User: My target is human ENPP4: LPPKLLLVSFDGFRADYLKNYEFPHLQNFIKEGVLVEHVKNVFITKTFPNHYSIVTGLYEESHGIVANSMYDAVTKKHFSDSNDKDPFWWNEAVPIWVTNQLQENRSSAAAMWPGTDVPIHDTISSYFMNYNSSVSFEERLNNITMWLNNSNPPVTFATLYWEEPDASGHKYGPEDKENMSRVLKKIDDLIGDLVQRLKMLGLWENLNVIITSDHGMTQCSQDRLINLDSCIDHSYYTLIDLSPVAAILPKINRTEVYNKLKNCSPHMNVYLKEDIPNRFYYQHNDRIQPIILVADEGWTIVLNESSQKLGDHGYDNSLPSMHPFLAAHGPAFHKGYKHSTINIVDIYPMMCHILGLKPHPNNGTFGHTKCLLVDQWCI

The starting nanobody is: EVQLVESGGGVVQPGRSLRLSCAASGFTVSSNWMGWVRQAPGKGLEWIGDIYSGGSRFYNPSLKSLVTISRDDSTNTLYLQMNSLRAEDTAIYYCATGKDYYPLAFDIWGKGTLVTVSS

Here is the predicted structure of the unmutated complex.
């Protein structure tokens, strides 16, 4: 019988929260499994791009979800949190749930993972929830576990997504110890319930479970604002995305727009598309705009006003504050093993290996994760 | 010592609602797996639902639209709300807690409270 895998994301779970807060349930999970202390995510360090990178093994320029807000000039299509259902945006890659769904005698299930309520290459998981942030974690968990336990053909790959601690991280900032402690305790309680539910249903011993996240969070401040309106008139460009990576579509000569922006703030780098650093792997897609602005950590790009966010993400992916973690438990994984770092794109070929799926071409390196797995020789 | 004491049973007419209480001592309801089980006359035990230590609730599918489990930290009490009661809901209702995570694996049980649904 094919192995089963549940992939869980708690959005915005910064890697060092594990060291700075108490997680009795997650620590028990790790103790009997594996931990990767830092996962180097993809630039830009935003939710939609990184969730799709996990399940495709591709950099953003290759999978086409290059930001949470995008524009395609040829089709005149816009993508956003509230306008993300057109398969056009998602079809530049094949996510693992599509590959799994197409296997004989298997199916996929999804509880709110970004993209799973969209038919991609005309394929959608046999079991899924349409995205609705009002649906409780317990309802998401109940659906996913019932599908894992009671489906024919069996569900062998399942995803589960939860919006915290990202939402609270934006609201309070990661330095607000009192509020973040309360939020993170609730998340740990939910992880405890997840494990308890899997044990109750007899799934725990034979199910592989990955708990991870898409990015971290950094502290913002009203003292760290970059006011674009003080540097350039709105009439010279169309703003596709604002902060901390602004995507600028010039309405006049691109060089003129660049020249107006390049000295706007010492706390912001301004890149022509061809000058974006190679290490970002963020250049070769038409959805990436001709000029991008990259704020320094903790700085917020605004048009004319204060920011309501006290924490944010999307910054340079070399920053430790942008990195999530990965923990895993199950028959495929060692017990009590800690690993320092992997790339987020490495998760995909590891998952394909666990499920016995042939990976599509991707940017991940199986060798980076093989020490986590019991069936691999680790050197 | 851990004790569970159910209350709120009695005779009730069909179609009515009833809330059962389970007062706990010797441990904290908000940090423990707890559940409700019933036994109709001449029948086996029937699981009603659980509340997990983290607050997630799971129900017997045949009862899920009719029941709600909740708990109150300030009174250390577990509740079972039952709606639209029918004659077949006549049973002794138990609350329970335990360490093991499999169905009906509760270690500690209350003595039960009788609910009779009768016109």
């Amino acid at each position: 019988l094919p192995p089963k895998l549940l992939l869980v994301s708690f959005d915005g779970f910064r890697a060092d929260y594990l060291k700075n807060y108490e997680f009795p349930h997650l620590q028990n999970f790790i103790k009997e499994g594996v931990l990767v202390e830092h996962v180097k995510n993809v630039f830009i360090t935003k939710t939609f791009p990184n969730h799709y990178s996990i399940v495709t093994g591709l950099y953003e320029e290759s999978h086409g979800i290059v930001a949470n807000s995008m524009y395609d000039a040829v089709t005149k299509k816009h993508f956003s949190d509230s306008n993300d259902k057109d398969p056009f945006w998602w079809n530049e890659a094949v996510p693992i749930w599509v590959t799994n769904q197409l296997q004989e005698n298997r199916s996929s299930a999804a509880a709110m993972w970004p993209g799973t309520d969209v038919p991609i290459h005309d394929t959608i998981s046999s079991y899924f929830m349409n995205y609705n942030s009002s649906v409780s974690f317990e309802e998401r968990l109940n659906n996913i576990t019932m599908w894992l336990n009671n489906s024919n053909p069996p569900v062998t790959f399942a995803t589960l997504y939860w919006e915290e601690p990202d939402a609270s991280g934006h609201k309070y900032g990661p330095e607000d110890k009192e509020n973040m402690s309360r939020v993170l305790k609730k998340i740990d309680d939910l992880i405890g319930d997840l494990v308890q539910r899997l044990k109750m249903l007899g799934l725990w011993e034979n199910l592989n479970v990955i708990i991870t996240s898409d990015h971290g969070m950094t502290q913002c401040s009203q003292d760290r604002l970059i006011n674009l309106d003080s540097c350039i008139d709105h009439s010279y460009y169309t703003l596709i995305d604002l902060s901390p990576v602004a995507a600028i579509l010039p309405k006049i000569n691109r060089t003129e727009v660049y020249n107006k922006l390049k000295n706007c703030s010492p706390h912001m780098n301004v890149y022509l598309k061809e000058d974006i650093p190679n290490r970002f792997y963020y250049q070769h897609n038409d959805r990436i705009q001709p000029i991008i602005l990259v704020a320094d950590e903790g700085w917020t790009i605004v048009l004319n006003e204060s920011s309501q966010k006290l924490g944010d993400h999307g910054y340079d992916n070399s920053l430790p504050s942008m990195h999530p973690f990965l923990a895993a438990h199950g028959p495929a994984f060692h017990k009590g093993y800690k690993h320092s770092t992997i790339n987020i794109v490495d998760i995909y070929p590891m998952m394909c290996h666990i499920l016995g799926l042939k990976p599509h071409p991707n940017n991940g390196t199986f060798g980076h994760t093989k020490c986590l797995l019991v069936d691999q020789w680790c050197i | 010592e851990v004790q569970l004491v159910e209350s709120g049973g009695g005779v009730v007419q069909p179609g009515r609602s009833l809330r059962l209480s389970c007062a706990a001592s010797g441990f904290t309801v908000s940090s423990n797996w707890m559940g409700w089980v019933r036994q109709a006359p001449g029948k086996g035990l029937e699981w009603i639902g659980d509340i997990y230590s983290g607050g997630s609730r799971f129900y017997n599918p045949s009862l899920k639209s009719l029941v709600t489990i909740s708990r109150d930290d300030s009174t250390n009490t577990l509740y079972l709300q039952m709606n639209s009661l029918r004659a077949e809901d006549t049973a002794i209702y138990y609350c329970a807690t335990g360490k093991d995570y499999y169905p009906l694996a509760f270690d500690i049980w209350g003595k039960g409270t009788l609910v009779t649904v009768s016109s």

How does it sit?

Reply: It has no reliable predicted placement on the target. All structures and binding effects here are computed, not measured. Numbering runs sequentially along each chain, without an antibody scheme, and swaps always belong to the binder.

User: Is P103S+A105Y, in CDR3, predicted to improve on the start?

Reply: No, it is probably a step backward. Neither design docks convincingly, so contacts cannot explain why. The start remains the running best.

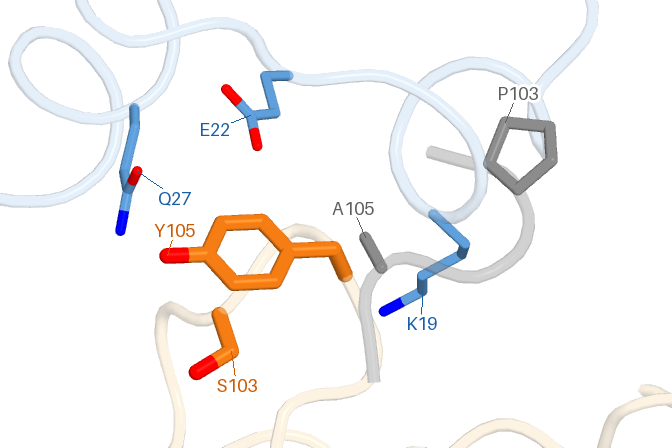
P103S+A105Y near target K19, E22 and Q27, with the old binder overlaid on the new pose, old side chains gray, new ones orange and target residues blue. Throughout, dashed lines are the polar contacts of just the one model drawn; the discussion ignores those that don't recur across predictions.

User: Imagine only Y102M, also in CDR3. How would affinity compare?

Reply: Predicted affinity is probably lower, so the swap is dropped. Methionine replaces an aromatic ring, but placement remains too uncertain to interpret.

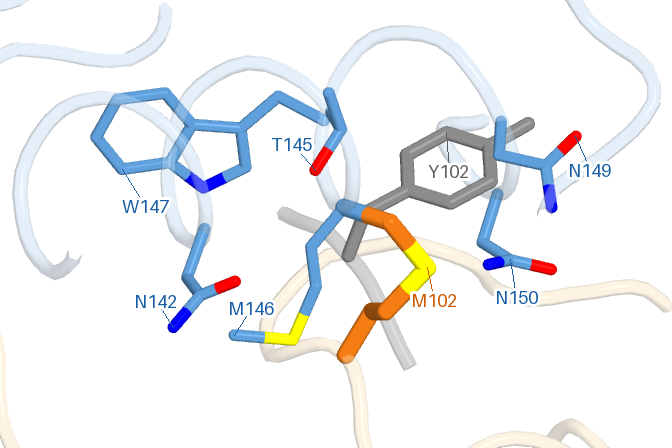
Y102M, overlaid on the new pose near target N142, M146 and W147.

User: Could G35S+S53Y cost the binder some grip?

Reply: No, the predicted grip tightens greatly, making this the running best. The binder now settles against target helices. Its CDR2 residue Y53 lies against target H25, D189, G192 and Q196, with a backbone hydrogen bond to D193. The broad ring plausibly covers surface that serine cannot reach. Binder S35, in CDR1, makes no lasting contact, though either swap could contribute.

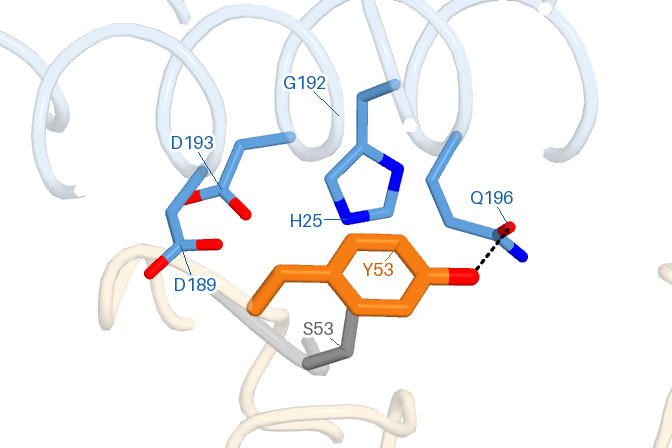
S53Y with target H25, D189, G192, D193 and Q196.

User: Does S35G+Y53A+P103S enhance affinity over the running best?

Reply: No, modelled affinity is probably diminished. Binder A53 loses the ring's packing and only grazes target D193. The pose shifts and binder Y101 leaves target K199, although binder S103 gains a backbone hydrogen bond to target Q196.

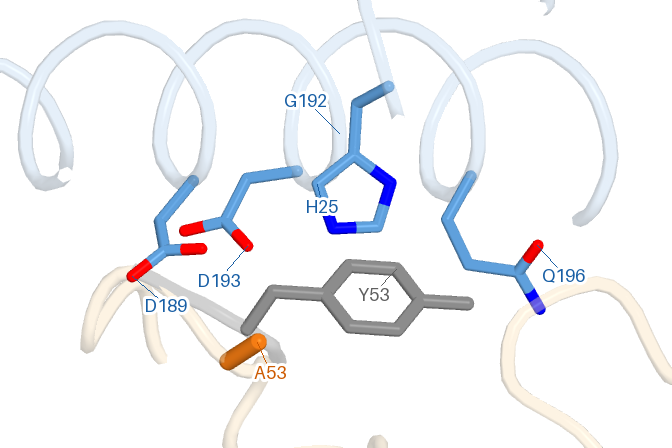
Y53A with target H25, D189, G192, D193 and Q196.

User: Is S35G+Y53V+P103S an improvement?

Reply: No, it is a large predicted step backward, with no dependable docking. Short, branched valine may be a poor substitute for a flat ring, though the accompanying swaps blur the cause. Binder S35 and Y53 stay.

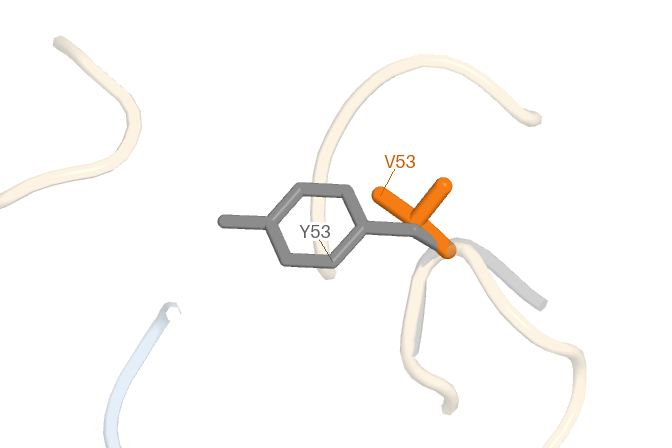
Y53V, overlaid on the new pose, with no target residue close enough to draw.

User: How would affinity compare with S31Y+T97K+Y102E+P103S+L104I?

Reply: It is predicted to be higher, and this becomes the running best. In CDR3, previously detached positions reach the target: I104 nestles against target M200, a suitable hydrophobic partner, while E102 and S103 brush target K199 and Q196, respectively. Binder Y31 grazes target K185, binder K97 has no stable contact, and binder Y101 trades target K199 for N28. No single swap can take the credit.

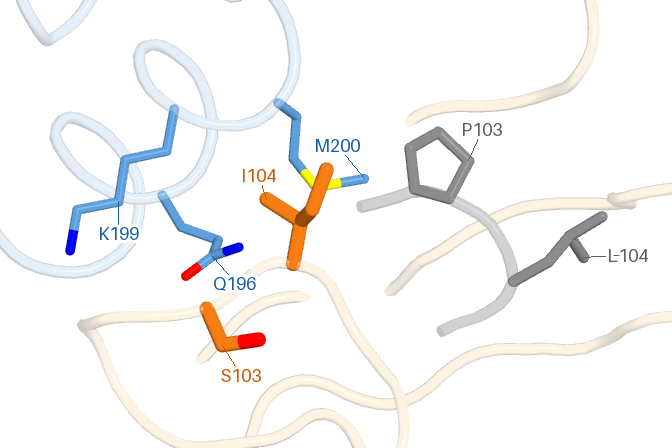
L104I+P103S, overlaid on the new pose near target Q196, K199 and M200.

User: Could G55R, in CDR2, cost some grip?

Reply: Yes, the computed grip loosens sharply. Binder G55 makes a backbone hydrogen bond to target D193, whereas the arginine design finds no convincing placement. Despite the nearby negative charge, this turn may need glycine's compactness or flexibility.

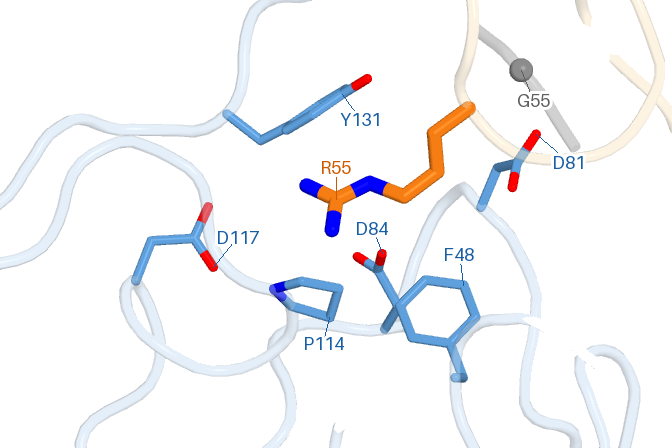
G55R, overlaid on the new pose near target F48, D81, D84 and D117.

User: Does Y53M enhance affinity?

Reply: No, predicted affinity is diminished. Methionine keeps the packing against target H25 and G192 and the backbone bond to D193, but loses D189. Although binder Y101 gains a hydrogen bond to target N28, a flexible chain apparently fits here less well than tyrosine's ring.

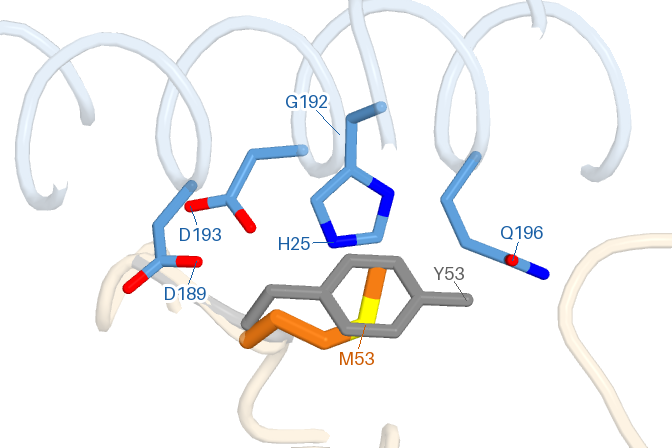
Y53M with target H25, D189, G192, D193 and Q196.

User: Is Y31S+K99E an improvement on the running best?

Reply: Yes, a predicted improvement, and both swaps carry forward. Restoring serine in CDR1 removes a glancing contact with target K185, while CDR3 position 99 has no persistent contact with either charge. Binder Y53 gains packing and a hydrogen bond with target Q196, so the benefit may be indirect.

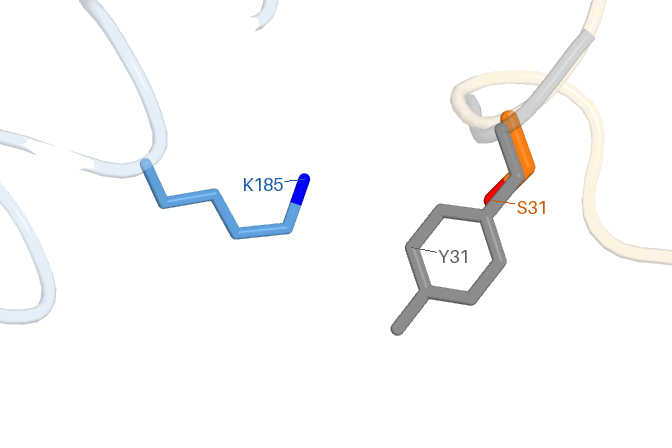
Y31S with target K185.

User: Imagine E99K+S103D. How would affinity compare?

Reply: It is expected to be far lower, and the design loses its defined placement. Binder S103 lightly touches target Q196, where a charged aspartate may be hard to accommodate, but this pair does not separate the swaps.

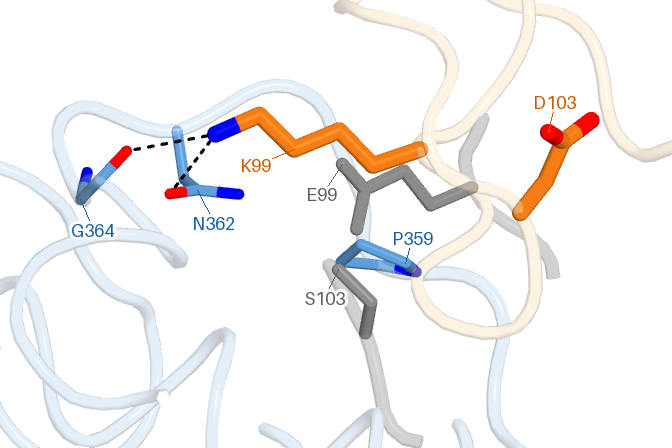
E99K+S103D, overlaid on the new pose near target P359, N362 and G364.

User: Could W33F, in CDR1, cost some grip?

Reply: No, the modelled grip tightens, giving a new running best. Both rings rest against target Q196 and M200. Binder E102 gains a hydrogen bond to target H25, packing on V195 and a backbone hydrogen bond to K199. The smaller ring may let CDR3 settle closer.

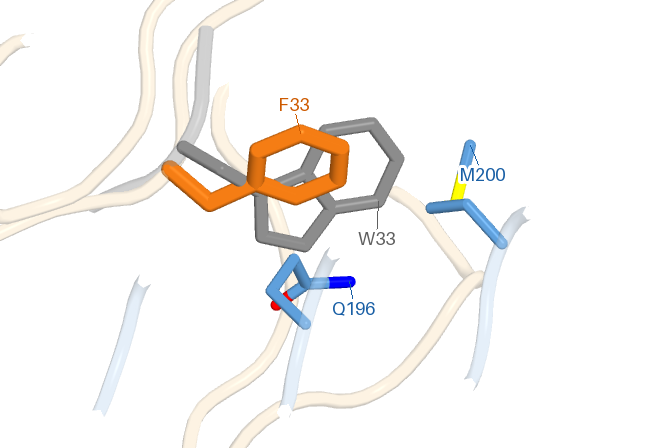
W33F with target Q196 and M200.

User: Does F33W+D50V+E99K enhance affinity?

Reply: No, computed affinity is slightly diminished. Tryptophan retains the ring contacts, binder V50 loses aspartate's faint touch on target M200, and binder position 99 stays unengaged. Binder Y53 also stops packing against target Q196, and binder E102 loses its bond to target H25 and its packing on V195.

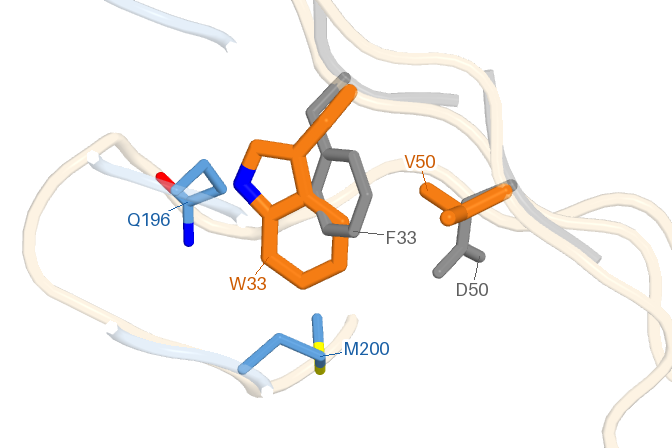
F33W+D50V with target Q196 and M200.

User: Is G54K, in CDR2, an improvement?

Reply: No, it is a large predicted step backward. Binder G54 makes a backbone hydrogen bond to target D193, and with lysine no trustworthy pose remains. As at position 55, a long side chain may crowd or distort the turn.

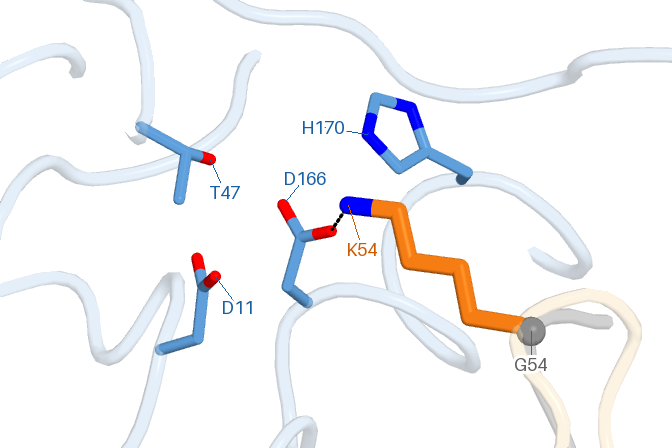
G54K, overlaid on the new pose near target D11, T47, D166 and H170.

User: How would affinity compare with S56A alone?

Reply: It is predicted to be lower. Alanine preserves this CDR2 position's packing against target E138 and D193 and its backbone bond, but lacks the hydroxyl that hydrogen-bonds to D193. That bond may steady the wider interface: binder R57 also loses its backbone bond to target E138, and binder F58 and I104 pull away from target L141 and K199, respectively.

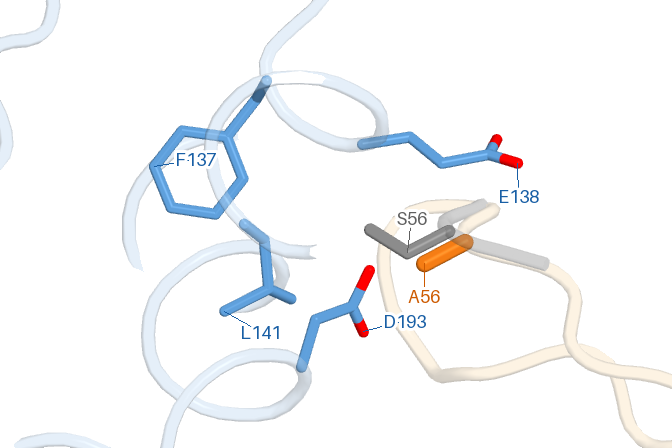
S56A with target F137, E138, L141 and D193.

User: Could F33W+R57K+E99K cost some grip?

Reply: No, the predicted grip stays about as before, and the running best stands. Binder K57, in CDR2, loses arginine's packing on target E138 but keeps the salt bridge and backbone bond, suggesting that either positive residue serves. Binder W33 still meets target Q196 and M200, so phenylalanine's advantage may depend on context.

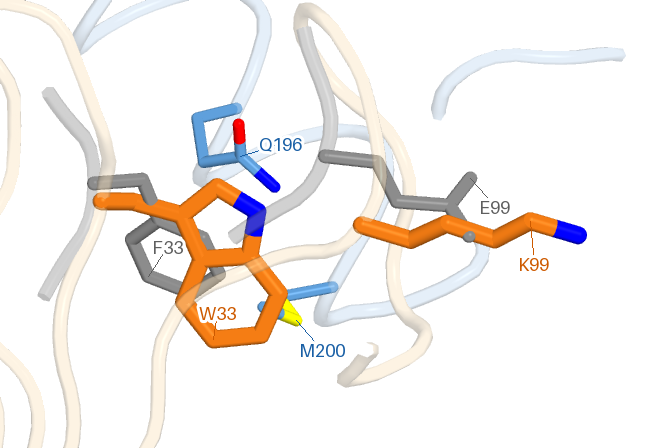
F33W+E99K with target Q196 and M200.

User: Does E99K alone enhance affinity?

Reply: No, modelled affinity is comparable, so binder E99 stays. Neither side chain holds a target contact. This suggests that Y31S drives the earlier gain and S103D the earlier loss, although those backgrounds differ.

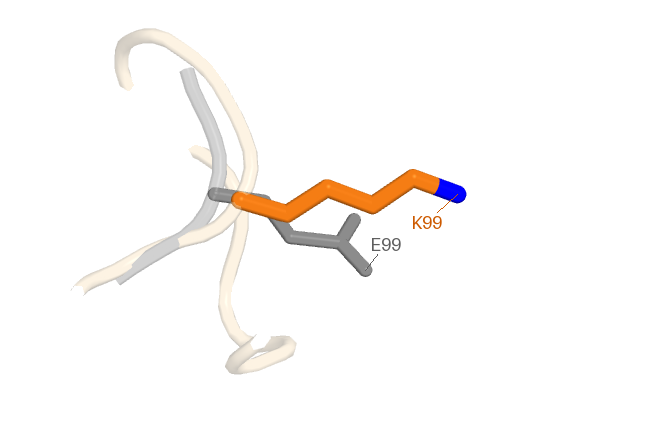
E99K, with no target residue close enough to draw.

User: Which design is best overall?

Reply: The design carrying W33F+G35S+S53Y+T97K+K99E+Y102E+P103S+L104I is predicted to bind far better than the start, with moderate confidence in its interface.

Its sequence is: EVQLVESGGGVVQPGRSLRLSCAASGFTVSSNFMSWVRQAPGKGLEWIGDIYYGGSRFYNPSLKSLVTISRDDSTNTLYLQMNSLRAEDTAIYYCAKGEDYESIAFDIWGKGTLVTVSS

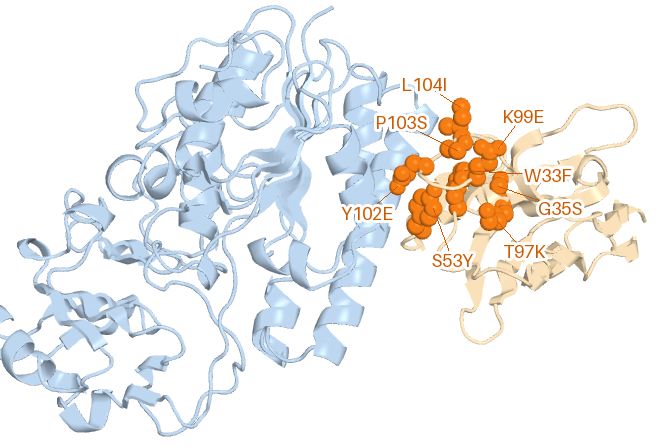
The whole final complex, with the target pale blue, the binder pale orange and side chains that differ from the start as orange spheres.

User: What does this target want from a binder?

Reply: The predictions favor a CDR2 loop fitted around target D193, with tyrosine at binder position 53, glycines at 54 and 55, and serine's hydroxyl at 56. A positive residue at binder position 57 pairs with target E138. Binder Y52 lies against target D193, Q196 and R197, and binder F58 against target L141, N142 and R197, though neither ring is tested by a swap.

Around target Q196, K199 and M200, they favor an aromatic ring at binder position 33, preferably phenylalanine, alongside the binder's hydrogen-bonding E102, small S103 and hydrophobic I104, whose benefit is seen only within a group of swaps. They disfavor replacing the binder's Y53 ring with an aliphatic chain, putting long, charged residues at 54 or 55, removing the hydroxyl at 56 and, less certainly, placing aspartate at 103.